Editing a nanobody against the N-terminal domain of human VPS28

A surface that mixes charged and greasy side chains poses a double problem: a binder has to cover the hydrophobic groups while giving nearby polar groups partners to replace the water they lose. This site on the N-terminal domain of human VPS28 (vacuolar protein sorting-associated protein 28 homolog) was such a surface, spread over helices and loops. Every structure and every effect on binding described here was predicted by computation, not measured.

Target sequence: APGNKPELYEEVKLYKNAREREKYDNMAELFAVVKTMQALEKAYIKDCVSPSEYTAACSRLLVQYKAAFRQVQGSEISSIDEFCRKFRLDCPLAMERIKEDRPITIKD

Starting nanobody: AVQLQASGGGFVQPGGSLRLSCAASGFTVDIYYGGWFRQAPGKEREFVSYIYPSSGTTYYEDSVKGRFTISRDNSKNTVYLQMNSLRAEDTATYYCAARSYYSSSGGGSPFGYWGQGTQVTVSS

Here is the predicted structure of the unmutated complex.
Amino acid sequence: APGNKPELYEEVKLYKNAREREKYDNMAELFAVVKTMQALEKAYIKDCVSPSEYTAACSRLLVQYKAAFRQVQGSEISSIDEFCRKFRLDCPLAMERIKEDRPITIKD
Amino acid sequence: AVQLQASGGGFVQPGGSLRLSCAASGFTVDIYYGGWFRQAPGKEREFVSYIYPSSGTTYYEDSVKGRFTISRDNSKNTVYLQMNSLRAEDTATYYCAARSYYSSSGGGSPFGYWGQGTQVTVSS
């Protein structure tokens, strides 16, 4: 047909199978959680969000983080530091929350 | 009662340096240092710098990064802000602040604590 459709034949397959799709979905989730945690901490440090709103949101993000990291961790990625290096995430404030495993407003 | 006192301000020419101190007293187990802020006349208060109490990791507003250095001396319960390469736009009253920990069992919200400010004026 004259309607050459190289885009249809060259449709980018982002995933080879269901397992690979799940792997990339899990990595995307971890990426989003870490970036959100960084932005939230920054907002709190700058006095742009109330302590109660921050505490609730940070607590939820830490739960989400643990679940997301568990789904990503494996032979290719063994630590959150390695993940951040591979994806060029510069999120030092999020790393503080992850190491302490609590909102900064909560005493250990 | 928590008391914070910022000091070390003054007049300085552009390019000069000043070192601010924030001394704290009356801290209880529920209080921790929150950071340095500043306010110029007619402007809203803005964040300057923060140092995490446990790790010592520092964080800076973009406009001061590379010029200002925050540090802490826990033995003196004092936080410092070293300001180098000062510019006219750094002219402001500088405040240090502390925050309280949130207590879910107590039902209350954490509070912010602010000290008296110290004036920094950068003018030729």
């Amino acid at each position: 047909a004259p309607g050459n459709k190289p885009e249809l034949y060259e449709e980018v397959k982002l995933y080879k199978n269901a397992r690979e799709r799940e792997k990339y979905d899990n990595m995307a989730e971890l990426f989003a959680v870490v970036k959100t945690m960084q932005a939230l901490e920054k907002a709190y440090i700058k006095d742009c969000v109330s302590p109660s709103e921050y505490t609730a949101a940070c607590s939820r993000l830490l739960v989400q983080y643990k679940a997301a990291f568990r789904q990503v961790q494996g032979s290719e990625i063994s630590s959150i530091d390695e993940f951040c290096r591979k994806f060029r995430l510069d999120c030092p404030l999020a790393m503080e929350r992850i190491k302490e495993d609590r909102p900064i407003t909560i005493k250990d | 009662a928590v008391q914070l006192q910022a000091s070390g301000g003054g007049f300085v020419q552009p390019g000069g340096s000043l070192r601010l101190s924030c001394a704290a007293s009356g801290f209880t187990v529920d209080i921790y240092y929150g950071g340095w802020f500043r306010q110029a006349p007619g402007k809203e208060r803005e964040f300057v710098s923060y140092i995490y109490p446990s790790s010592g990791t520092t964080y800076y507003e973009d406009s001061v990064k590379g010029r200002f250095t925050i540090s802490r001396d826990n033995s003196k319960n004092t936080v410092y802000l070293q300001m180098n390469s000062l510019r006219a736009e750094d002219t402001a009253t500088y405040y240090c602040a502390a925050r309280s920990y949130y207590s879910s069992s107590g039902g209350g919200s954490p509070f912010g604590y602010w000290g008296q400010g110290t004036q920094v004026t950068v003018s030729s």

Residues are numbered sequentially along each chain, not by an antibody scheme. At the start, the binder's framework lay against target Ile45 and Lys46, its CDR2 loop met Leu93 and Glu96, and its CDR1 and CDR3 loops reached the stretch from Ile104 to Lys107. Each step edited the best binder so far, called the parent.

Step 1. Serine 104 went to glutamate and serine 109 to glycine, at two CDR3 positions with no lasting contact with the target. The variant scored below the parent and was dropped. Glu104 only grazed target Ile106, Lys107 and Asp108, and Gly109 found no partner. Binder Arg99 lost its salt bridge to target Asp47, a possible cost that could not be assigned to either edit.

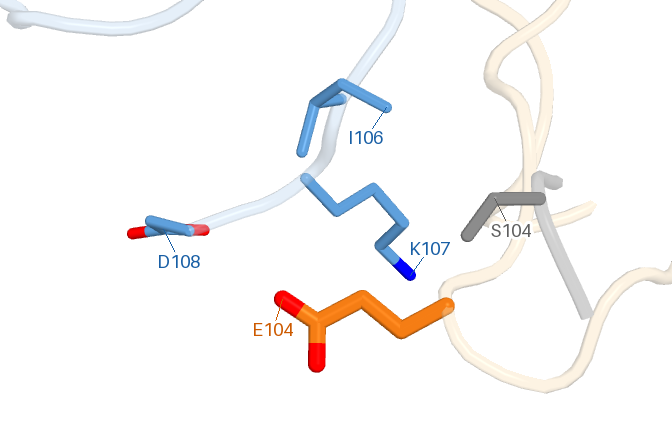
Serine 104 to glutamate near target Ile106, Lys107 and Asp108, with the old binder laid onto the new pose, the old side chain gray, the new one orange and the target blue. The close-ups each come from a single predicted structure, whose polar contacts are dashed; the discussion ignores those that don't recur across predictions.

Step 2. The edit was tyrosine 59 to leucine in CDR2, where the ring had rested on target Lys42 and Leu93. It scored about level with the parent, which stayed. Leu59 kept only the Lys42 contact, while binder Asp30 gained a salt bridge to target Lys107, so losses and gains may have balanced.

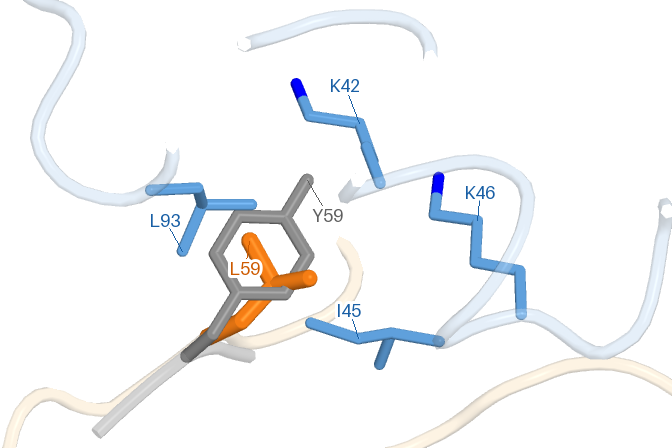
Tyrosine 59 to leucine, with target Lys42, Ile45, Lys46 and Leu93.

Step 3. In CDR3, proline 110, which lay against target Pro51, was changed to leucine. This scored below the parent and was set aside. Leu110 made no stable contact, suggesting that a larger hydrophobic side chain had given up the proline's fit without finding another.

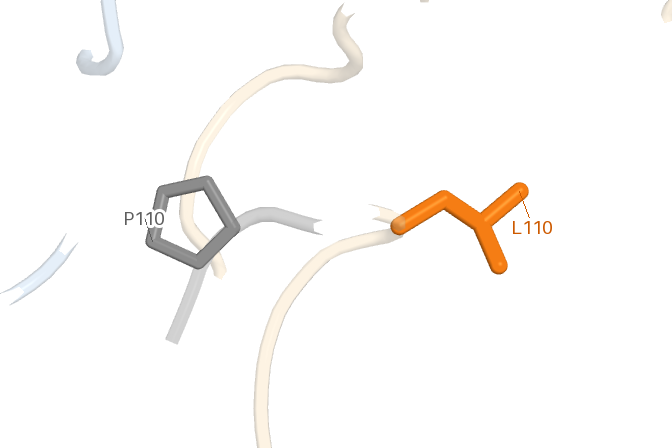
Proline 110 to leucine, with the old binder laid onto the new pose.

Step 4. Tyrosine 52 to phenylalanine altered a CDR2 residue that hydrogen-bonded to target Glu41 and touched Ile45, Leu93, Glu96 and Ile104. The parent scored above this variant and was kept. Phe52 lost the contacts with Glu41 and Ile45, and binder Thr57 let go of target Glu96. Since only a hydroxyl had been removed, a polar tip appeared useful among these acidic residues.

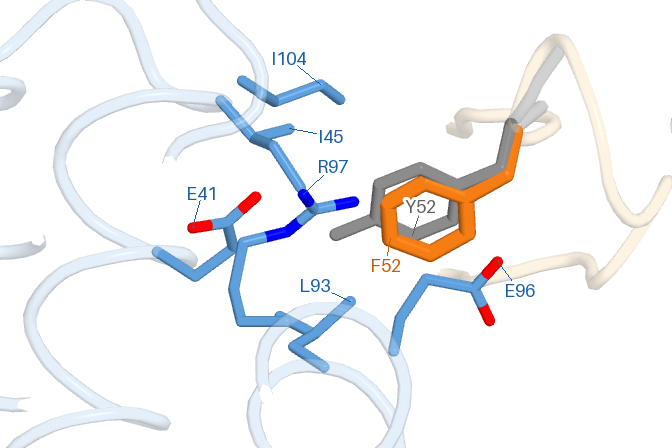
Tyrosine 52 to phenylalanine among target Glu41, Ile45, Leu93, Glu96 and Ile104.

Step 5. Two CDR3 edits came together: proline 110 to alanine and phenylalanine 111 to tyrosine. The proline had touched target Pro51, and the phenylalanine had no regular partner. Scoring slightly above the parent, the pair was carried forward. Ala110 settled against target Tyr44 and Asp47, with a backbone hydrogen bond to the latter. Tyr111 met target Ile45 and Asp47 and hydrogen-bonded to the Ile45 backbone. Binder Ser109 also bonded to Asp47, and these gains may have just outweighed the loss of its salt bridge with binder Arg99.

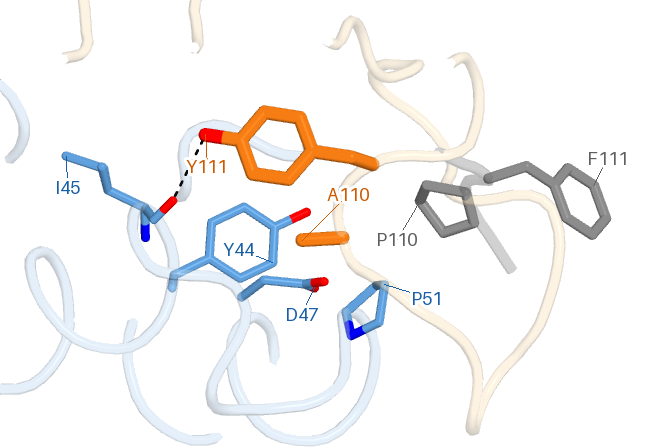
Proline 110 to alanine and phenylalanine 111 to tyrosine, overlaid in the new pose beside target Tyr44, Ile45, Asp47 and Pro51.

Step 6. Serine 55 went to glutamate and threonine 57 to histidine; both CDR2 hydroxyls had hydrogen-bonded to target Glu96. The result scored below the parent and was discarded. His57 preserved its bond, while Glu55 paired with target Lys99 but brought a negative charge close to Glu96. Repulsion was a plausible cause, though neither edit was tried alone.

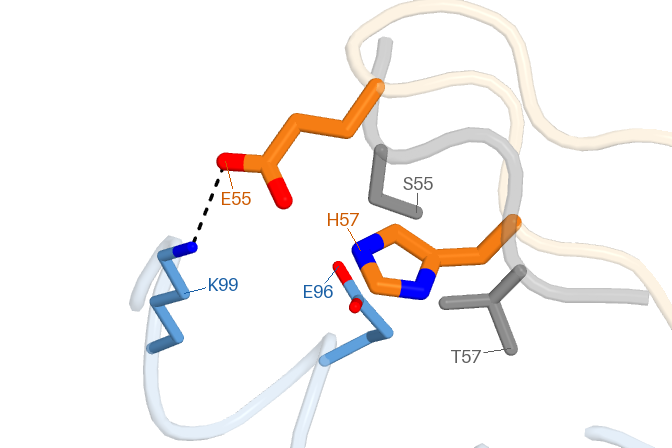
Serine 55 to glutamate and threonine 57 to histidine, with target Glu96 and Lys99.

Step 7. Tyrosine 111, which touched target Asp47 and bonded to the Ile45 backbone, was returned to phenylalanine. The reversal scored below the parent, so tyrosine stayed. Phe111 still leaned on Ile45 but lost the hydrogen bond and the Asp47 contact. This isolated the hydroxyl, which probably helped by anchoring CDR3 to the target's main chain.

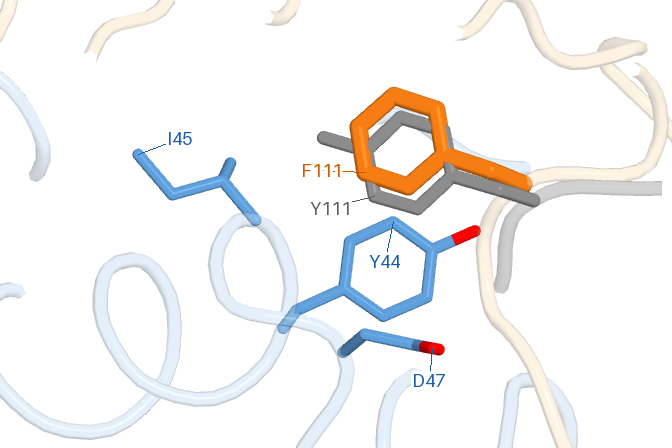
Tyrosine 111 to phenylalanine beside target Tyr44, Ile45 and Asp47.

Step 8. Tyrosine 32 to serine in CDR1 was paired with serine 105 to leucine in CDR3. The tyrosine had lain on target Ile104, while the serine had no consistent contact. This design scored above the parent and replaced it. Ser32 made no lasting contact, and Leu105 only brushed target Pro51, Ser52, Thr55 and Thr105. The leucine may have begun to cover that patch, but such light contacts did not explain the gain or show which edit supplied it.

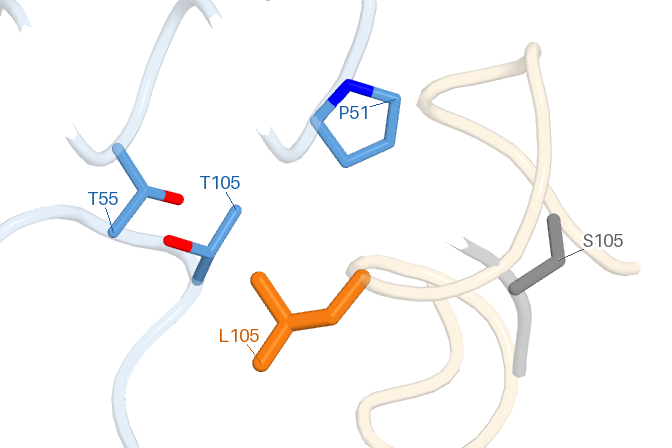
Serine 105 to leucine, overlaid in the new pose near target Pro51, Thr55 and Thr105.

Step 9. The edits were serine 54 to asparagine, at a CDR2 position without a steady partner, and tyrosine 101 to serine, removing a CDR3 ring from target Lys107. The variant scored about the same as the parent and was not adopted. Asn54 grazed target Glu100, and Ser101 held no contact. Binder Arg99 and Tyr102 picked up contacts, perhaps making up for the ring.

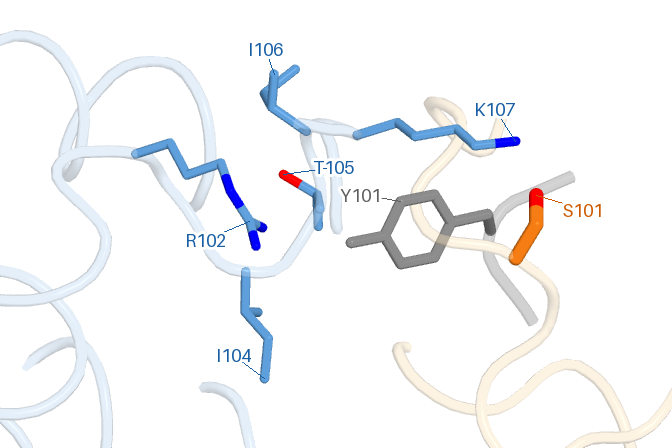
Tyrosine 101 to serine, with target Arg102 and Ile104 through Lys107.

Step 10. Tyrosine 101 to serine, again removing the contact with target Lys107, was combined with glycine 107 to serine, where CDR3 skimmed target Pro51. This probably scored below the parent, which remained. Ser101 had no partner and Ser107 still only skimmed Pro51, while binder Tyr102 gained contacts. The contacts offered no clear cause, though losing a flexible glycine might have strained the loop.

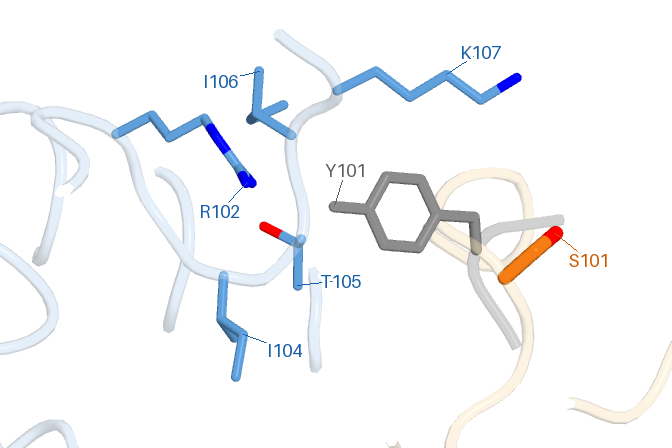
Tyrosine 101 to serine beside target Arg102, Ile104, Thr105, Ile106 and Lys107.

Step 11. Tyrosine 52, then hydrogen-bonded to target Glu41 and lying against Leu93, Glu96 and Ile104, was changed to arginine. The edit scored above the parent and was carried forward. Arg52 kept the Ile104 contact and formed salt bridges with target Glu96 and Glu100, and binder Tyr33 gained a hydrogen bond to target Tyr44. Pairing a long, positive side chain with the glutamates apparently outweighed its closeness to target Arg97 and Arg102.

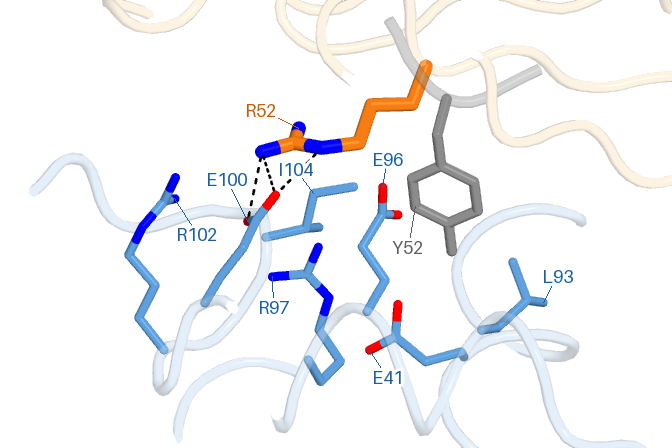
Tyrosine 52 to arginine among target Glu41, Glu96, Arg97, Glu100, Arg102 and Ile104.

Step 12. Arginine 52 went to phenylalanine and alanine 110 to proline. The arginine had bridged target Glu96 and Glu100, and the alanine's backbone had bonded to target Asp47. The variant scored far below the parent and was dropped. It could not be placed reliably on the target, so any reason rested on chemistry alone: phenylalanine has no charge and proline no backbone NH, and two separate anchors may have gone at once.

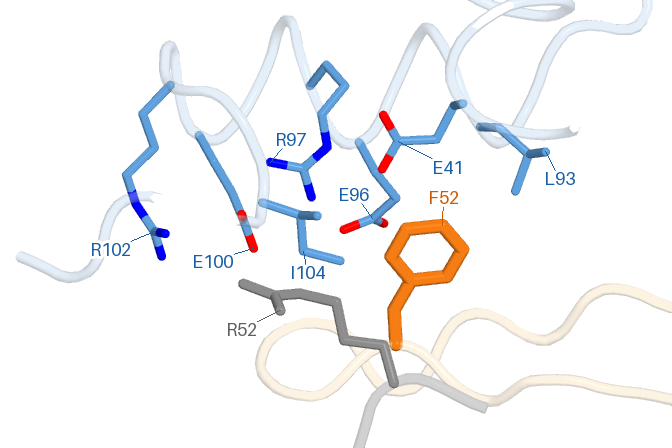
Arginine 52 to phenylalanine, with target Glu41, Leu93, Glu96, Glu100 and Ile104.

Step 13. Serine 54 to asparagine and tyrosine 101 to serine were tried on the newer parent, in which Ser54 had no stable contact and Tyr101 only brushed target Lys107. The two designs scored about evenly, and the parent stayed. Asn54 found no partner and Ser101 likewise brushed Lys107, suggesting that both positions were peripheral.

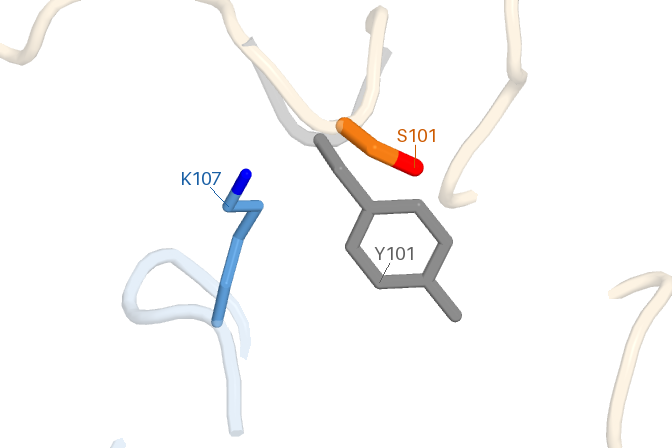
Tyrosine 101 to serine next to target Lys107.

Step 14. Serine 32, lightly touching target Ile104, went to leucine, and serine 55, bonded to target Glu96, went to histidine. Scoring neither clearly above nor below the parent, the pair was not kept. Leu32 remained at the edge of Ile104, while His55 hydrogen-bonded to target Glu100, seemingly an even trade of one acidic partner for another.

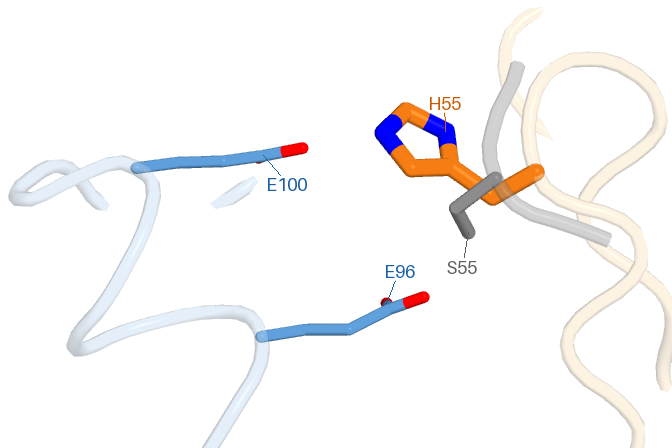
Serine 55 to histidine, with target Glu96 and Glu100.

Step 15. Arginine 99 to aspartate and alanine 110 to lysine rearranged the charges of CDR3. The arginine had rested on target Pro51, and the alanine on target Tyr44 and Asp47. This design scored far below the parent and was discarded. Asp99 made no steady contact, while Lys110 touched target Tyr44 and Ile45 and kept the backbone bond to Asp47. Binder Tyr33 lost its hold on target Tyr44 and Ile104, so either edit may have disturbed the surrounding fit.

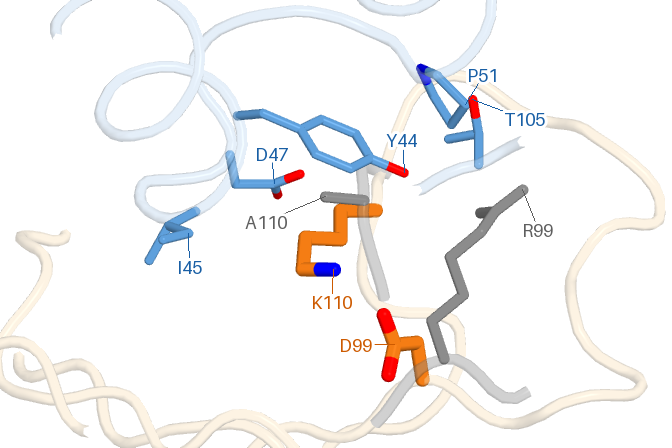
Alanine 110 to lysine and arginine 99 to aspartate, with target Tyr44, Ile45, Asp47, Pro51 and Thr105.

Step 16. Serine 55 went to tyrosine and leucine 105 to valine. The serine had bonded to target Glu96, and the leucine by now sat against target Pro51, Ser52, Thr55 and Thr105. The parent scored far above the variant and was retained. Tyr55 lay on Glu96 and bonded to target Glu100, Val105 reached only Thr55, and binder Tyr33 again left target Tyr44. The valine's shorter reach, the tyrosine's bulk or both could have been responsible.

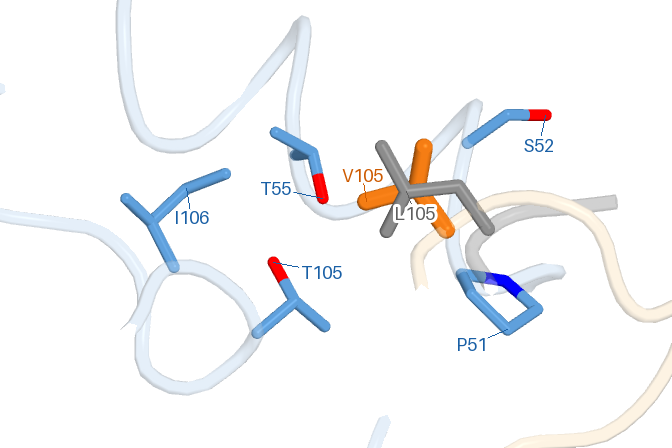
Leucine 105 to valine near target Pro51, Ser52, Thr55, Thr105 and Ile106.

Step 17. Leucine 105 to glutamate altered only the residue covering that patch around target Pro51. It scored below the parent and went no further. Glu105 held no contact, and binder Arg45 lost its salt bridge to target Asp47. A carboxylate is costly to take out of water, and this uncharged patch probably offered too little in return.

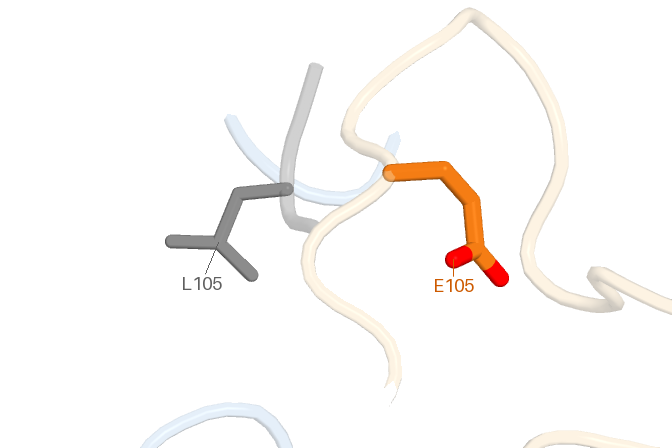
Leucine 105 to glutamate, with the old binder laid onto the new pose.

Step 18. Leucine 105, on the same patch, went to lysine, and alanine 110, against target Tyr44 and Asp47, went to isoleucine. The pair scored far below the parent and was dropped. Lys105 merely grazed target Pro51 and Ile106. Ile110 kept the alanine's contacts and added target Ile45 and Pro51, but binder Tyr33 lost its hydrogen bond to Tyr44. Charge at 105 and crowding at 110 were both plausible causes.

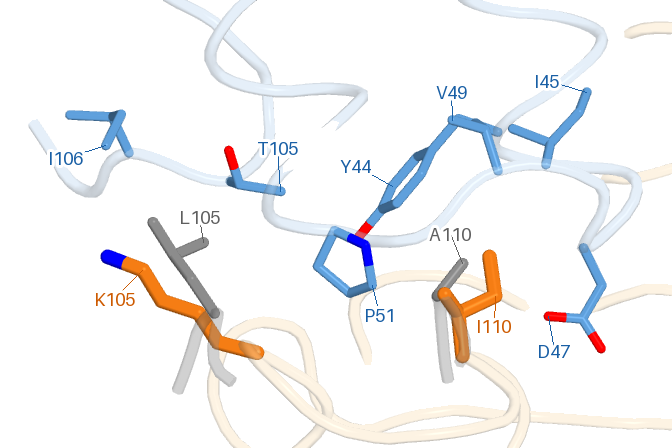
Alanine 110 to isoleucine and leucine 105 to lysine, with target Tyr44, Ile45, Asp47, Pro51 and Ile106.

The best design was the one made in step 11, which scored far above the start and had a confidently predicted interface. It carried tyrosine 32 to serine, tyrosine 52 to arginine, serine 105 to leucine, proline 110 to alanine and phenylalanine 111 to tyrosine.

Final nanobody: AVQLQASGGGFVQPGGSLRLSCAASGFTVDISYGGWFRQAPGKEREFVSYIRPSSGTTYYEDSVKGRFTISRDNSKNTVYLQMNSLRAEDTATYYCAARSYYSSLGGGSAYGYWGQGTQVTVSS

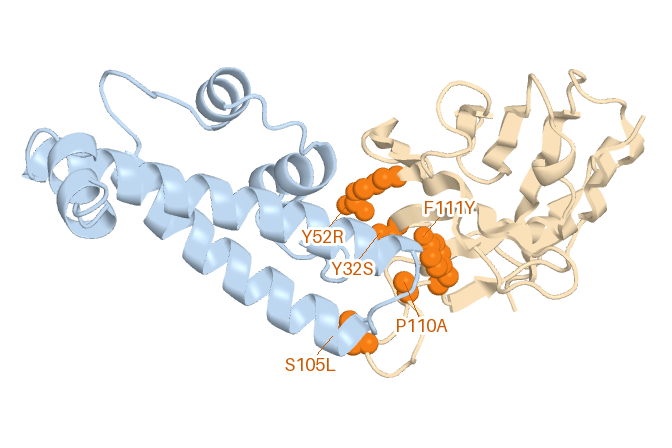
The whole final complex, with the target pale blue, the binder pale orange and the side chains that differ from the start as orange spheres.

The predictions favored a binder that matched each part of this mixed surface separately. Facing target Glu96 and Glu100, they favored arginine at binder position 52, supported by small hydrogen-bond donors at 55 and 57. Over target Pro51, Ser52, Thr55 and Thr105, they favored a hydrophobic side chain with leucine's reach at 105. Beside target Tyr44, Ile45 and Asp47, they favored a small residue at 110 together with tyrosine at 111, whose hydroxyl mattered in its own right. Binder Tyr33 on target Tyr44, and the framework's Phe37, Arg45, Phe47 and Glu61 around target Ile45 to Asp47, also carried the modelled interface, though none was edited.

The predictions disfavored phenylalanine at binder positions 52 and 111, glutamate at 105 and leucine at 110. Less certainly, because the edits came in pairs, they also argued against an acid at 55 or 99, tyrosine at 55, valine or lysine at 105, and other bulky residues at 110. Positions 54, 59 and 101 appeared more tolerant of change.